# Shaping a nanobody against a NUDIX protein

The target is a NUDIX domain-containing protein from Acidimicrobiia.

Target sequence: MPEPCVGAVLLWDGALLLVKRGQEPGIGQWSLPGGRLEPQEAWQDGVEREVQEETGLKVNCGEFVGWVERSVAGHRYLIADFFVTTEDPSGATPGDDAGDLTFVDPEQIKSLELTAGLEEFLFQHSVLTP

Starting nanobody: QVQLVESGGSLVQPGGSLRLSCAASGRTFSTYSMGWFRQAPGKEREFVAAINWNGDSTNYADSAKGRFTLSRDNTKNTVYLQMNSLKPDDTAVYYCAAARIFSTRLPEALVKYWGQGTQVTVSS

Modelled complex:
Amino acid sequence: MPEPCVGAVLLWDGALLLVKRGQEPGIGQWSLPGGRLEPQEAWQDGVEREVQEETGLKVNCGEFVGWVERSVAGHRYLIADFFVTTEDPSGATPGDDAGDLTFVDPEQIKSLELTAGLEEFLFQHSVLTP
Amino acid sequence: QVQLVESGGSLVQPGGSLRLSCAASGRTFSTYSMGWFRQAPGKEREFVAAINWNGDSTNYADSAKGRFTLSRDNTKNTVYLQMNSLKPDDTAVYYCAAARIFSTRLPEALVKYWGQGTQVTVSS
């Protein structure tokens, strides 16, 4: 009974879009934009919707990056992460449920408190390189 | 790359006013929040004020609230810090800062570009 979720990997000028969680689990930690799928929602539609809700950006869903499985407080999540693209990030603003957003350069990512497993996932899939 | 150039630092008497400018050269910085930090001799650098990248929100340190006003002109890639009612405790080198974070609480660790600093001295 894992909850189906999506996440978005948006790289702009070498910097990764992250949002600060405004809700538990992980409130105050940084994660990929994303969230739960709605009933009968396609994965690609879900990722585009979640990015717009959380950041105000209109994006196009691209290639699949990988799966993330998480168990937090007795809840299981299965997250499908996708690359997304935007033509112009300049309108980005945190949505109602996000506390903040950043385009973090790879050299600064360790200054952020990321959700568990996120940094490892990004390196595993070559989204970030040392 | 982006260079930040401060100007306007000077010697002023207590109660005086001063306007600092920070011009950004290089690429558009529409995804940069901008701000000012300051460092007095023998003290750690501290946050003063920040304005988000679309210009609609500002944040001020408690020591600056009510006295300092930050604004930005994205057509000139410039931010301005108007400092009024200056006190001797405001004496410091003032640094312009830019970071790709929306928050106006501008964490120092996320600052990507720093200016070289401009000296403000408030002295009788």
């Amino acid at each position: 009974m894992p909850e189906p979720c999506v996440g978005a990997v948006l790289l702009w000028d070498g910097a990764l879009l992250l949002v600060k969680r405004g809700q538990e689990p992980g409130i105050g930690q940084w994660s990929l934009p994303g969230g739960r799928l709605e009933p009968q929602e396609a994965w690609q539609d879900g990722v585009e919707r979640e990015v717009q809700e959380e950041t105000g950006l209109k994006v196009n869903c691209g290639e699949f990056v990988g799966w993330v499985e998480r168990s937090v407080a007795g809840h299981r999540y299965l997250i499908a992460d996708f690359f997304v693209t935007t033509e112009d990030p300049s309108g980005a603003t945190p949505g109602d449920d996000a506390g903040d957003l950043t385009f973090v350069d790879p050299e600064q990512i360790k200054s952020l408190e990321l959700t568990a497993g996120l940094e490892e996932f990004l390196f595993q899939h070559s989204v970030l390189t040392p | 790359q982006v260079q930040l150039v401060e100007s306007g630092g000077s010697l002023v008497q207590p109660g005086g006013s001063l306007r600092l400018s920070c011009a950004a050269s290089g690429r558009t910085f529409s995804t940069y929040s901008m701000g000012w930090f300051r460092q007095a001799p023998g003290k750690e650098r501290e946050f003063v004020a920040a304005i988000n990248w679309n210009g609609d929100s500002t944040n001020y340190a408690d020591s600056a609230k009510g006295r300092f006003t930050l604004s930005r002109d994205n057509t000139k890639n410039t931010v301005y810090l108007q400092m009024n009612s200056l006190k001797p405790d405001d004496t410091a080198v003032y640094y312009c800062a830019a970071a790709r974070i929306f928050s106006t609480r501008l964490p120092e660790a996320l600052v990507k570009y720093w200016g070289q600093g401009t000296q403000v001295t408030v002295s009788s």

The target site includes a strand from D100 to V104, neighbouring W30, a loop from P89 to P94, the acidic loop residues D13 and D105, and helical Q108.

Every structure and binding effect described here is computed, and none is measured in a laboratory. Numbering is sequential along each chain, without an antibody scheme. All swaps are in the binder, and each mutant is built from and compared with the best design so far.

## I to T at position 101, S to E at 103, K to R at 112

Problem: How does the starting design respond to these CDR3 swaps?

Solution: Predicted binding is far weaker, and they are dropped. Originally, binder I101 rests against target W30, D100 and T102, binder S103 hydrogen-bonds to target D100, and binder K112 pairs with target D105. Glutamate might repel target D100, but the mutant cannot be placed reliably.

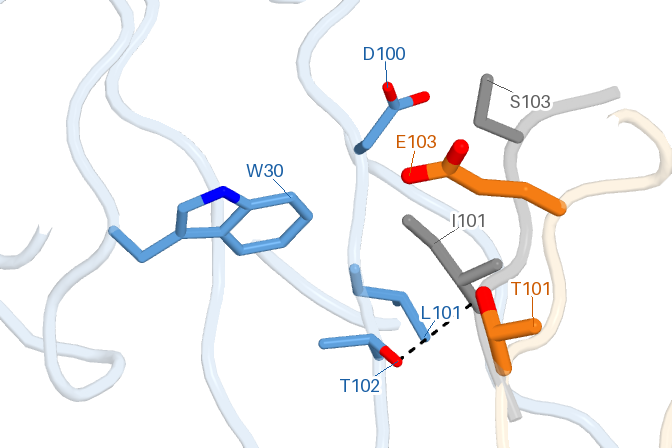
I to T at position 101 and S to E at 103, with old side chains gray, new ones orange, and target residues including W30 and D100 blue. The close-ups each come from a single predicted structure, whose polar contacts are dashed; the text goes by what most predictions agree on, which may be fewer bonds.

## T to L at position 31, N to H at 54, I to Y at 101

Problem: What follows from a larger side chain in each CDR?

Solution: The swaps are predicted to boost binding, and all carry forward. Binder L31 adds target S90 to its contacts with target P89 and F103. Where asparagine only grazed target T93, histidine hydrogen-bonds to it and to the target's A92 backbone. Binder Y101 trades contact with target T102 for a hydrogen bond to target D100. This mutant isolates no single swap.

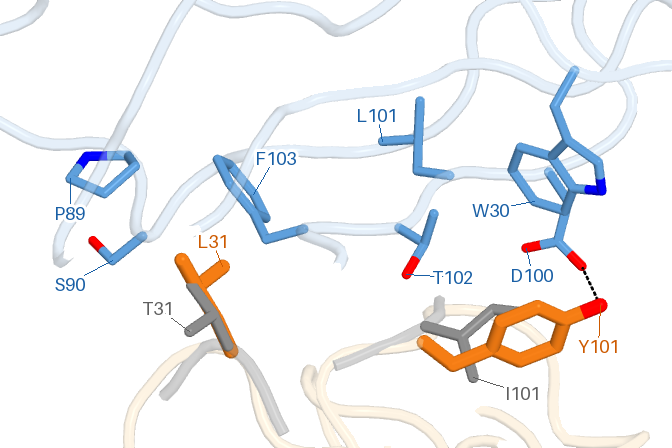
I to Y at position 101 and T to L at 31, with target W30, P89, D100 and F103.

## L to R at position 31, H to S at 54, P to Y at 107

Problem: How do added charge, a smaller residue and a new aromatic ring combine?

Solution: Predicted binding is much weaker, so none is kept. The binder shifts, its R31 forming a salt bridge with target D13 and its Y107 reaching target W30 and D100. These gains apparently cannot replace the hydrogen bonds that binder positions 53 and 54 lose with the target loop.

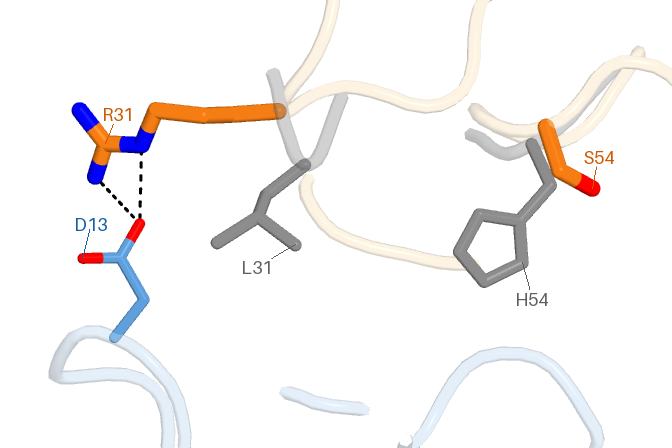
L to R at position 31 and H to S at 54, with target D13 and the old binder overlaid on the new pose.

## F to I at position 102

Problem: Can a branched side chain replace this CDR3 ring?

Solution: The swap is predicted to diminish binding greatly and is dropped. Phenylalanine lies against target T93, P94 and L101, sharing a backbone hydrogen bond with the last. Isoleucine touches target A92 and L101 but loses that bond, suggesting that shape matters beyond hydrophobicity.

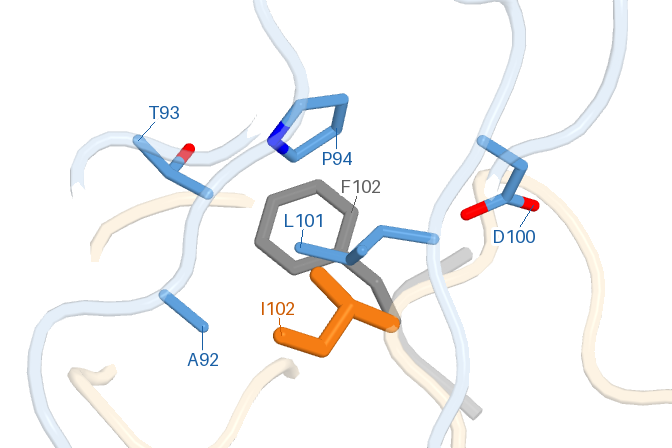
F to I at position 102, with target A92, T93, P94 and L101.

## F to M at position 102, L to Q at 110, V to L at 111

Problem: What happens when these hydrophobic CDR3 residues change together?

Solution: Predicted binding is far weaker, and the mutant is discarded. It has no dependable modelled arrangement. Removing the ring beside target P94 and putting polar glutamine beside target L112 could both contribute.

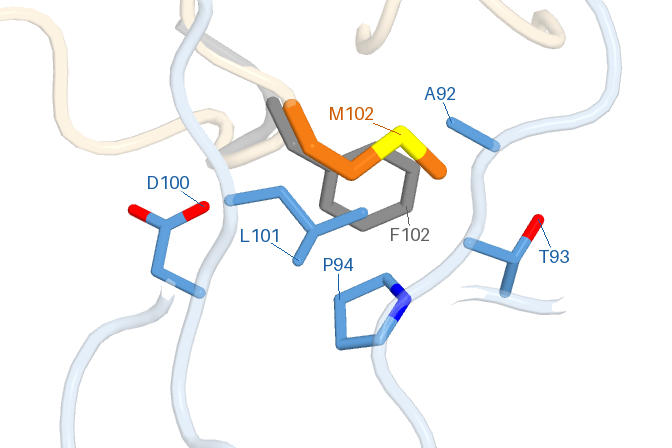
F to M at position 102, with target T93, P94 and L101.

## L to R at position 31, H to S at 54, Y to L at 101

Problem: How do the arginine and serine swaps fare alongside a CDR3 leucine?

Solution: They are predicted to diminish binding sharply and are not kept. The side chains that hydrogen-bonded to target A92, T93 and D100 are gone, a plausible cost, although the new contacts are unresolved.

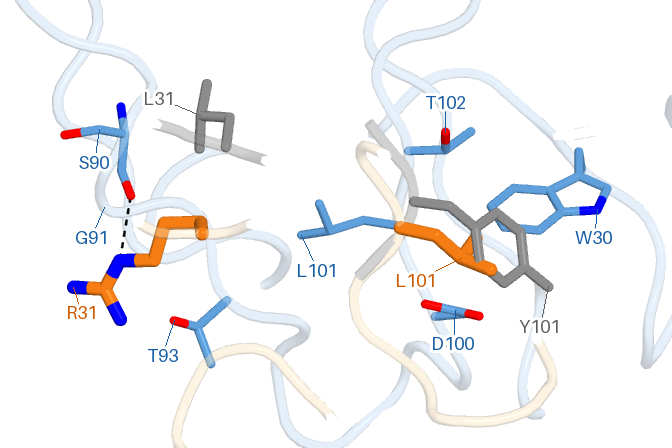
Y to L at position 101 and L to R at 31, with target W30, S90 and D100.

## L to V at position 31

Problem: What does shortening this CDR1 side chain do?

Solution: Predicted binding is stronger, and valine joins H54 and Y101 in the best design so far. Both leucine and valine touch target P89, S90 and F103, so the contacts do not explain the gain.

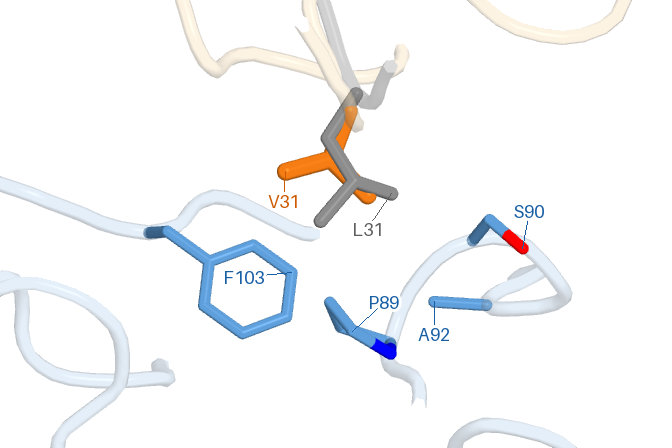
L to V at position 31, with target P89, S90 and F103.

## Y to F at position 101

Problem: What is the effect of removing this CDR3 hydroxyl?

Solution: Predicted binding is weaker, so tyrosine stays. Phenylalanine still meets target W30 but leaves target D100 for target T102 and L112. The backbones of binder A109 and V111 also lose hydrogen bonds to target Q108, suggesting that the repositioned ring disturbs CDR3 further along.

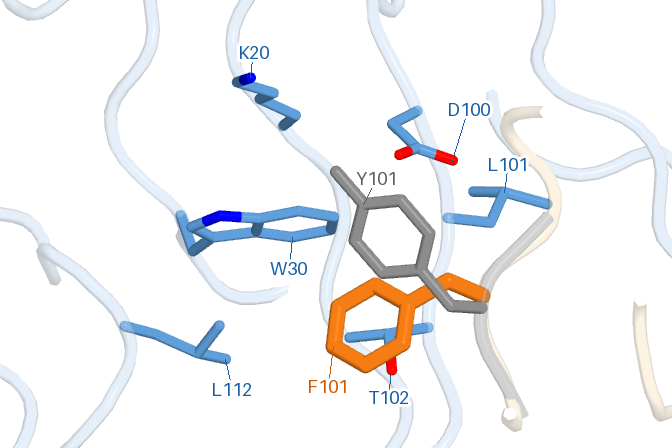
Y to F at position 101, with target W30, D100, T102 and L112.

## R to L at position 27, R to L at 100, F to W at 102

Problem: How do less charge and a larger ring suit the site?

Solution: The combination is predicted to diminish binding greatly and is dropped. No trustworthy complex emerges. Binder R27 had no stable contact, so likelier causes are losing binder R100's salt bridge to target D13 or crowding target P94 with tryptophan.

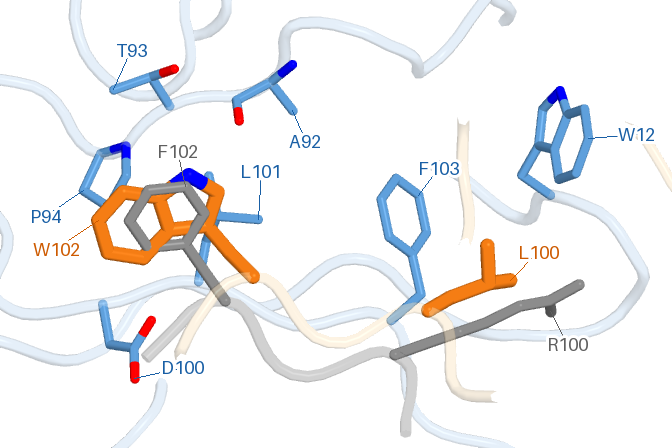
R to L at position 100 and F to W at 102, with target P94, L101 and F103.

## R to N at position 27, H to N at 54, S to K at 103

Problem: What comes of these polar swaps across the CDRs?

Solution: Predicted binding is much weaker, and none carries forward. The binder's placement is uncertain. Asparagine at 54 hardly reached the target in the starting design, and lysine may fit poorly where small serine sat beside target D100, despite its complementary charge.

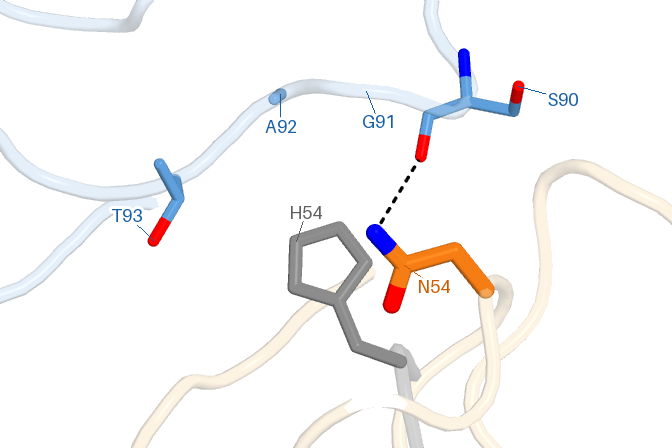
H to N at position 54, with target G91, A92 and T93.

## S to A at position 30, R to L at 100, Y to V at 101

Problem: Can smaller, nonpolar residues serve in CDR1 and CDR3?

Solution: Predicted binding is far weaker, and the mutant is set aside. Leucine cannot form a salt bridge with target D13, nor can valine's side chain hydrogen-bond to target D100. Without a reliable structure, the cause remains open.

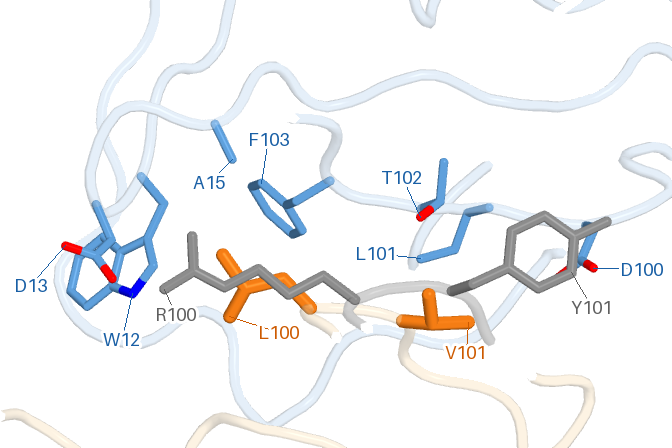
R to L at position 100 and Y to V at 101, with target D13, D100 and F103.

## Y to K at position 101, F to L at 102, L to V at 110

Problem: How does CDR3 fare with two rings replaced and a leucine shortened?

Solution: These swaps are predicted to diminish binding severely and are dropped. The rings covered target W30 and P94, while binder L110 met target L112. Packing may suffer at each spot, though the new contacts cannot be assigned.

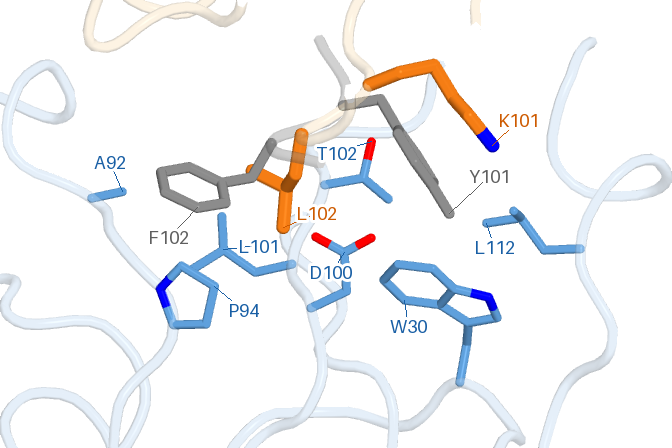
F to L at position 102 and Y to K at 101, with target W30, P94 and D100.

## R to T at position 100, Y to L at 101, A to Y at 109

Problem: What happens when bulk moves further along CDR3?

Solution: Predicted binding is weaker, so the swaps are not kept. Binder T100 retains the backbone pairing with target F103 but loses the salt bridge to target D13. Binder L101 touches target W30 and D100 without a hydrogen bond. Binder Y109 meets target S111 but gives up a backbone bond to target Q108. The new contacts seemingly fall short of those lost.

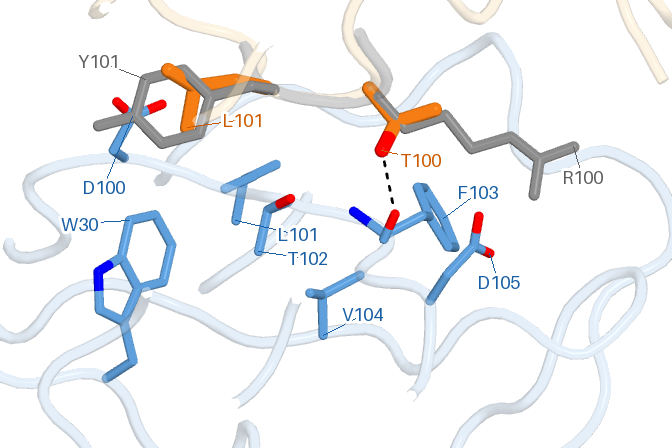
R to T at position 100 and Y to L at 101, with target W30, D100 and F103.

## H to S at position 54

Problem: What does this CDR2 swap do alone?

Solution: It is predicted to diminish binding greatly, so histidine stays. Histidine lies against target G91 and hydrogen-bonds to target A92 and T93, whereas serine merely brushes target S90. The binder shifts, and its V31 and W53 lose contacts too, suggesting that histidine anchors this side of the interface.

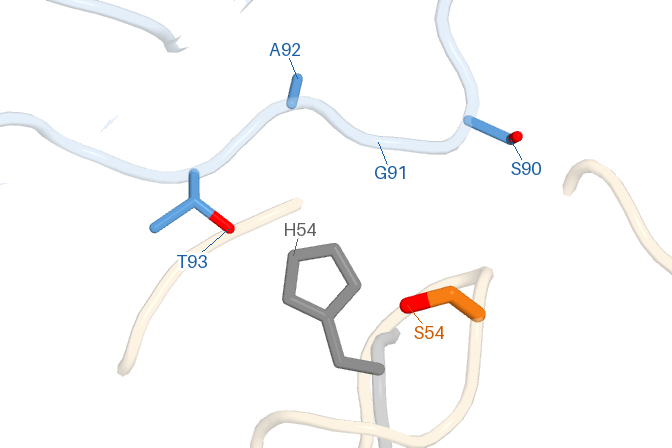
H to S at position 54, with target S90, G91, A92 and T93.

## Y to I at position 101

Problem: What if this CDR3 position returns to its starting residue?

Solution: Predicted binding is essentially unchanged, and tyrosine is retained. Isoleucine keeps contact with target W30 and D100, losing the hydrogen bond but adding target T102. That bond therefore seems dispensable when the replacement fits well.

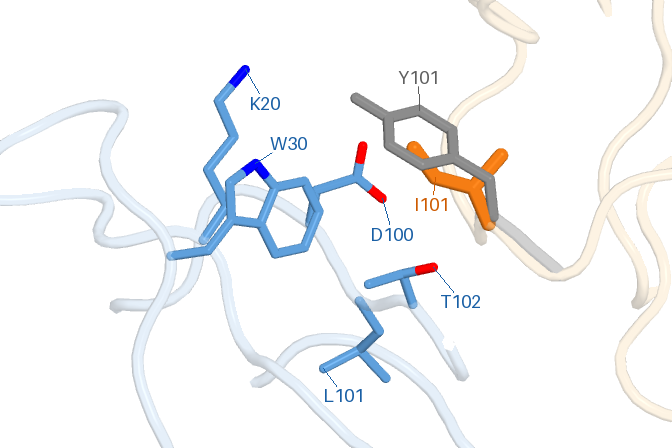
Y to I at position 101, with target W30, D100 and T102.

## L to F at position 110

Problem: How does an aromatic ring suit this late CDR3 position?

Solution: Predicted binding is weaker, and leucine stays. Both residues touch target L112 and bond through their backbone to target Q108, while binder R100 gains contact with target A15. The contacts leave the decline unexplained.

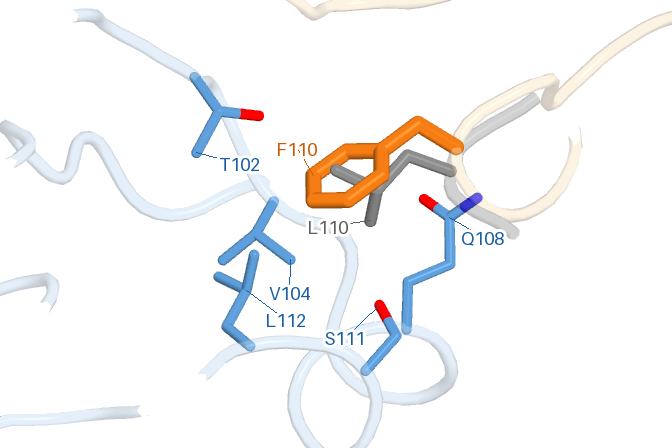
L to F at position 110, with target Q108 and L112.

## R to L at position 27, S to A at 30, W to Y at 53

Problem: Can tyrosine replace the CDR2 tryptophan while CDR1 becomes less polar?

Solution: Predicted binding is far weaker, and the mutant is dropped. No convincing arrangement is found. Binder R27 and S30 made little contact, whereas binder W53 nestled against target A92, L101 and F103 and hydrogen-bonded to the A92 backbone, making its loss the likeliest cause.

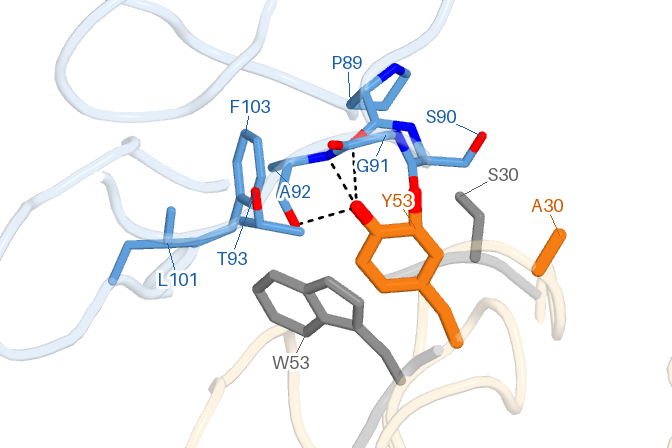
W to Y at position 53 and S to A at 30, with target P89, A92 and F103.

## S to I at position 30, W to F at 53, L to T at 110

Problem: What about phenylalanine in CDR2, with swaps in both other loops?

Solution: The set is predicted to diminish binding sharply and is not kept. Phenylalanine lacks tryptophan's ring NH for bonding to target A92, and threonine offers target L112 less nonpolar surface. Either could matter, but the mutant's contacts are uncertain.

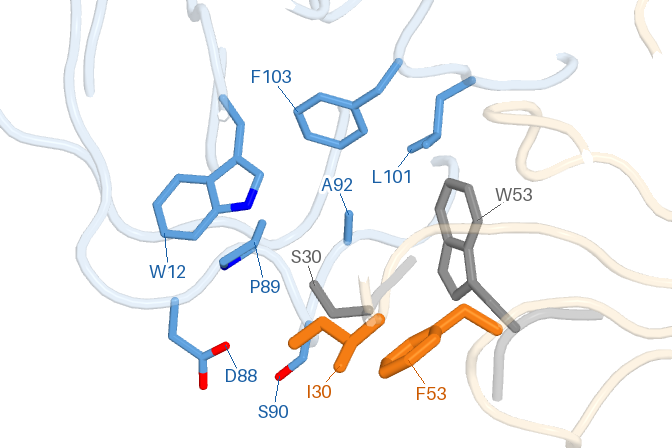
W to F at position 53 and S to I at 30, with target P89, A92 and F103.

## The resulting design and what the target wants

The best design overall carries T to V at position 31, N to H at position 54 and I to Y at position 101. Its predicted binding is far stronger than the starting design's, with moderate confidence in the modelled interface.

Final sequence: QVQLVESGGSLVQPGGSLRLSCAASGRTFSVYSMGWFRQAPGKEREFVAAINWHGDSTNYADSAKGRFTLSRDNTKNTVYLQMNSLKPDDTAVYYCAAARYFSTRLPEALVKYWGQGTQVTVSS

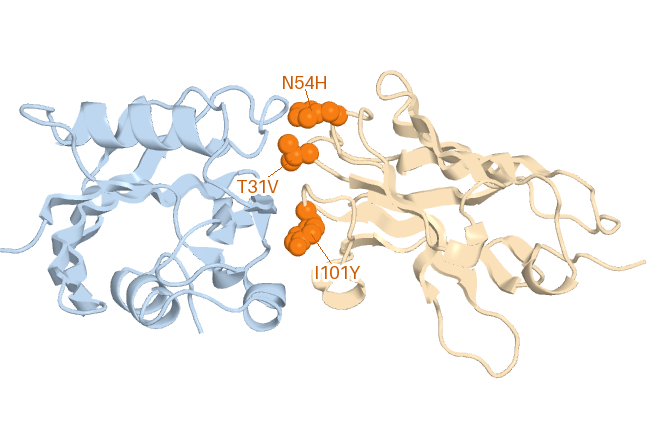
The whole final complex, with the target pale blue, the binder pale orange and side chains that differ from the start as orange spheres.

Around the target's P89 to P94 loop, the predictions favor compact, hydrophobic valine at binder position 31 and hydrogen-bonding histidine at 54. They also support keeping tryptophan at 53, although it is only swapped in combinations.

Along the target strand, they favor binder F102 for ring packing and backbone pairing, and probably binder R100 for its salt bridge to target D13. Binder position 101 accepts tyrosine or isoleucine against target W30, and 110 prefers leucine to phenylalanine beside target L112. Small S103 and positive K112 on the binder meet target D100 and D105 respectively, though neither is tested alone.

The predictions argue against serine at binder position 54, isoleucine at 102, and phenylalanine at 101 or 110. They also caution against trading established hydrogen bonds at the target loop for new contacts elsewhere.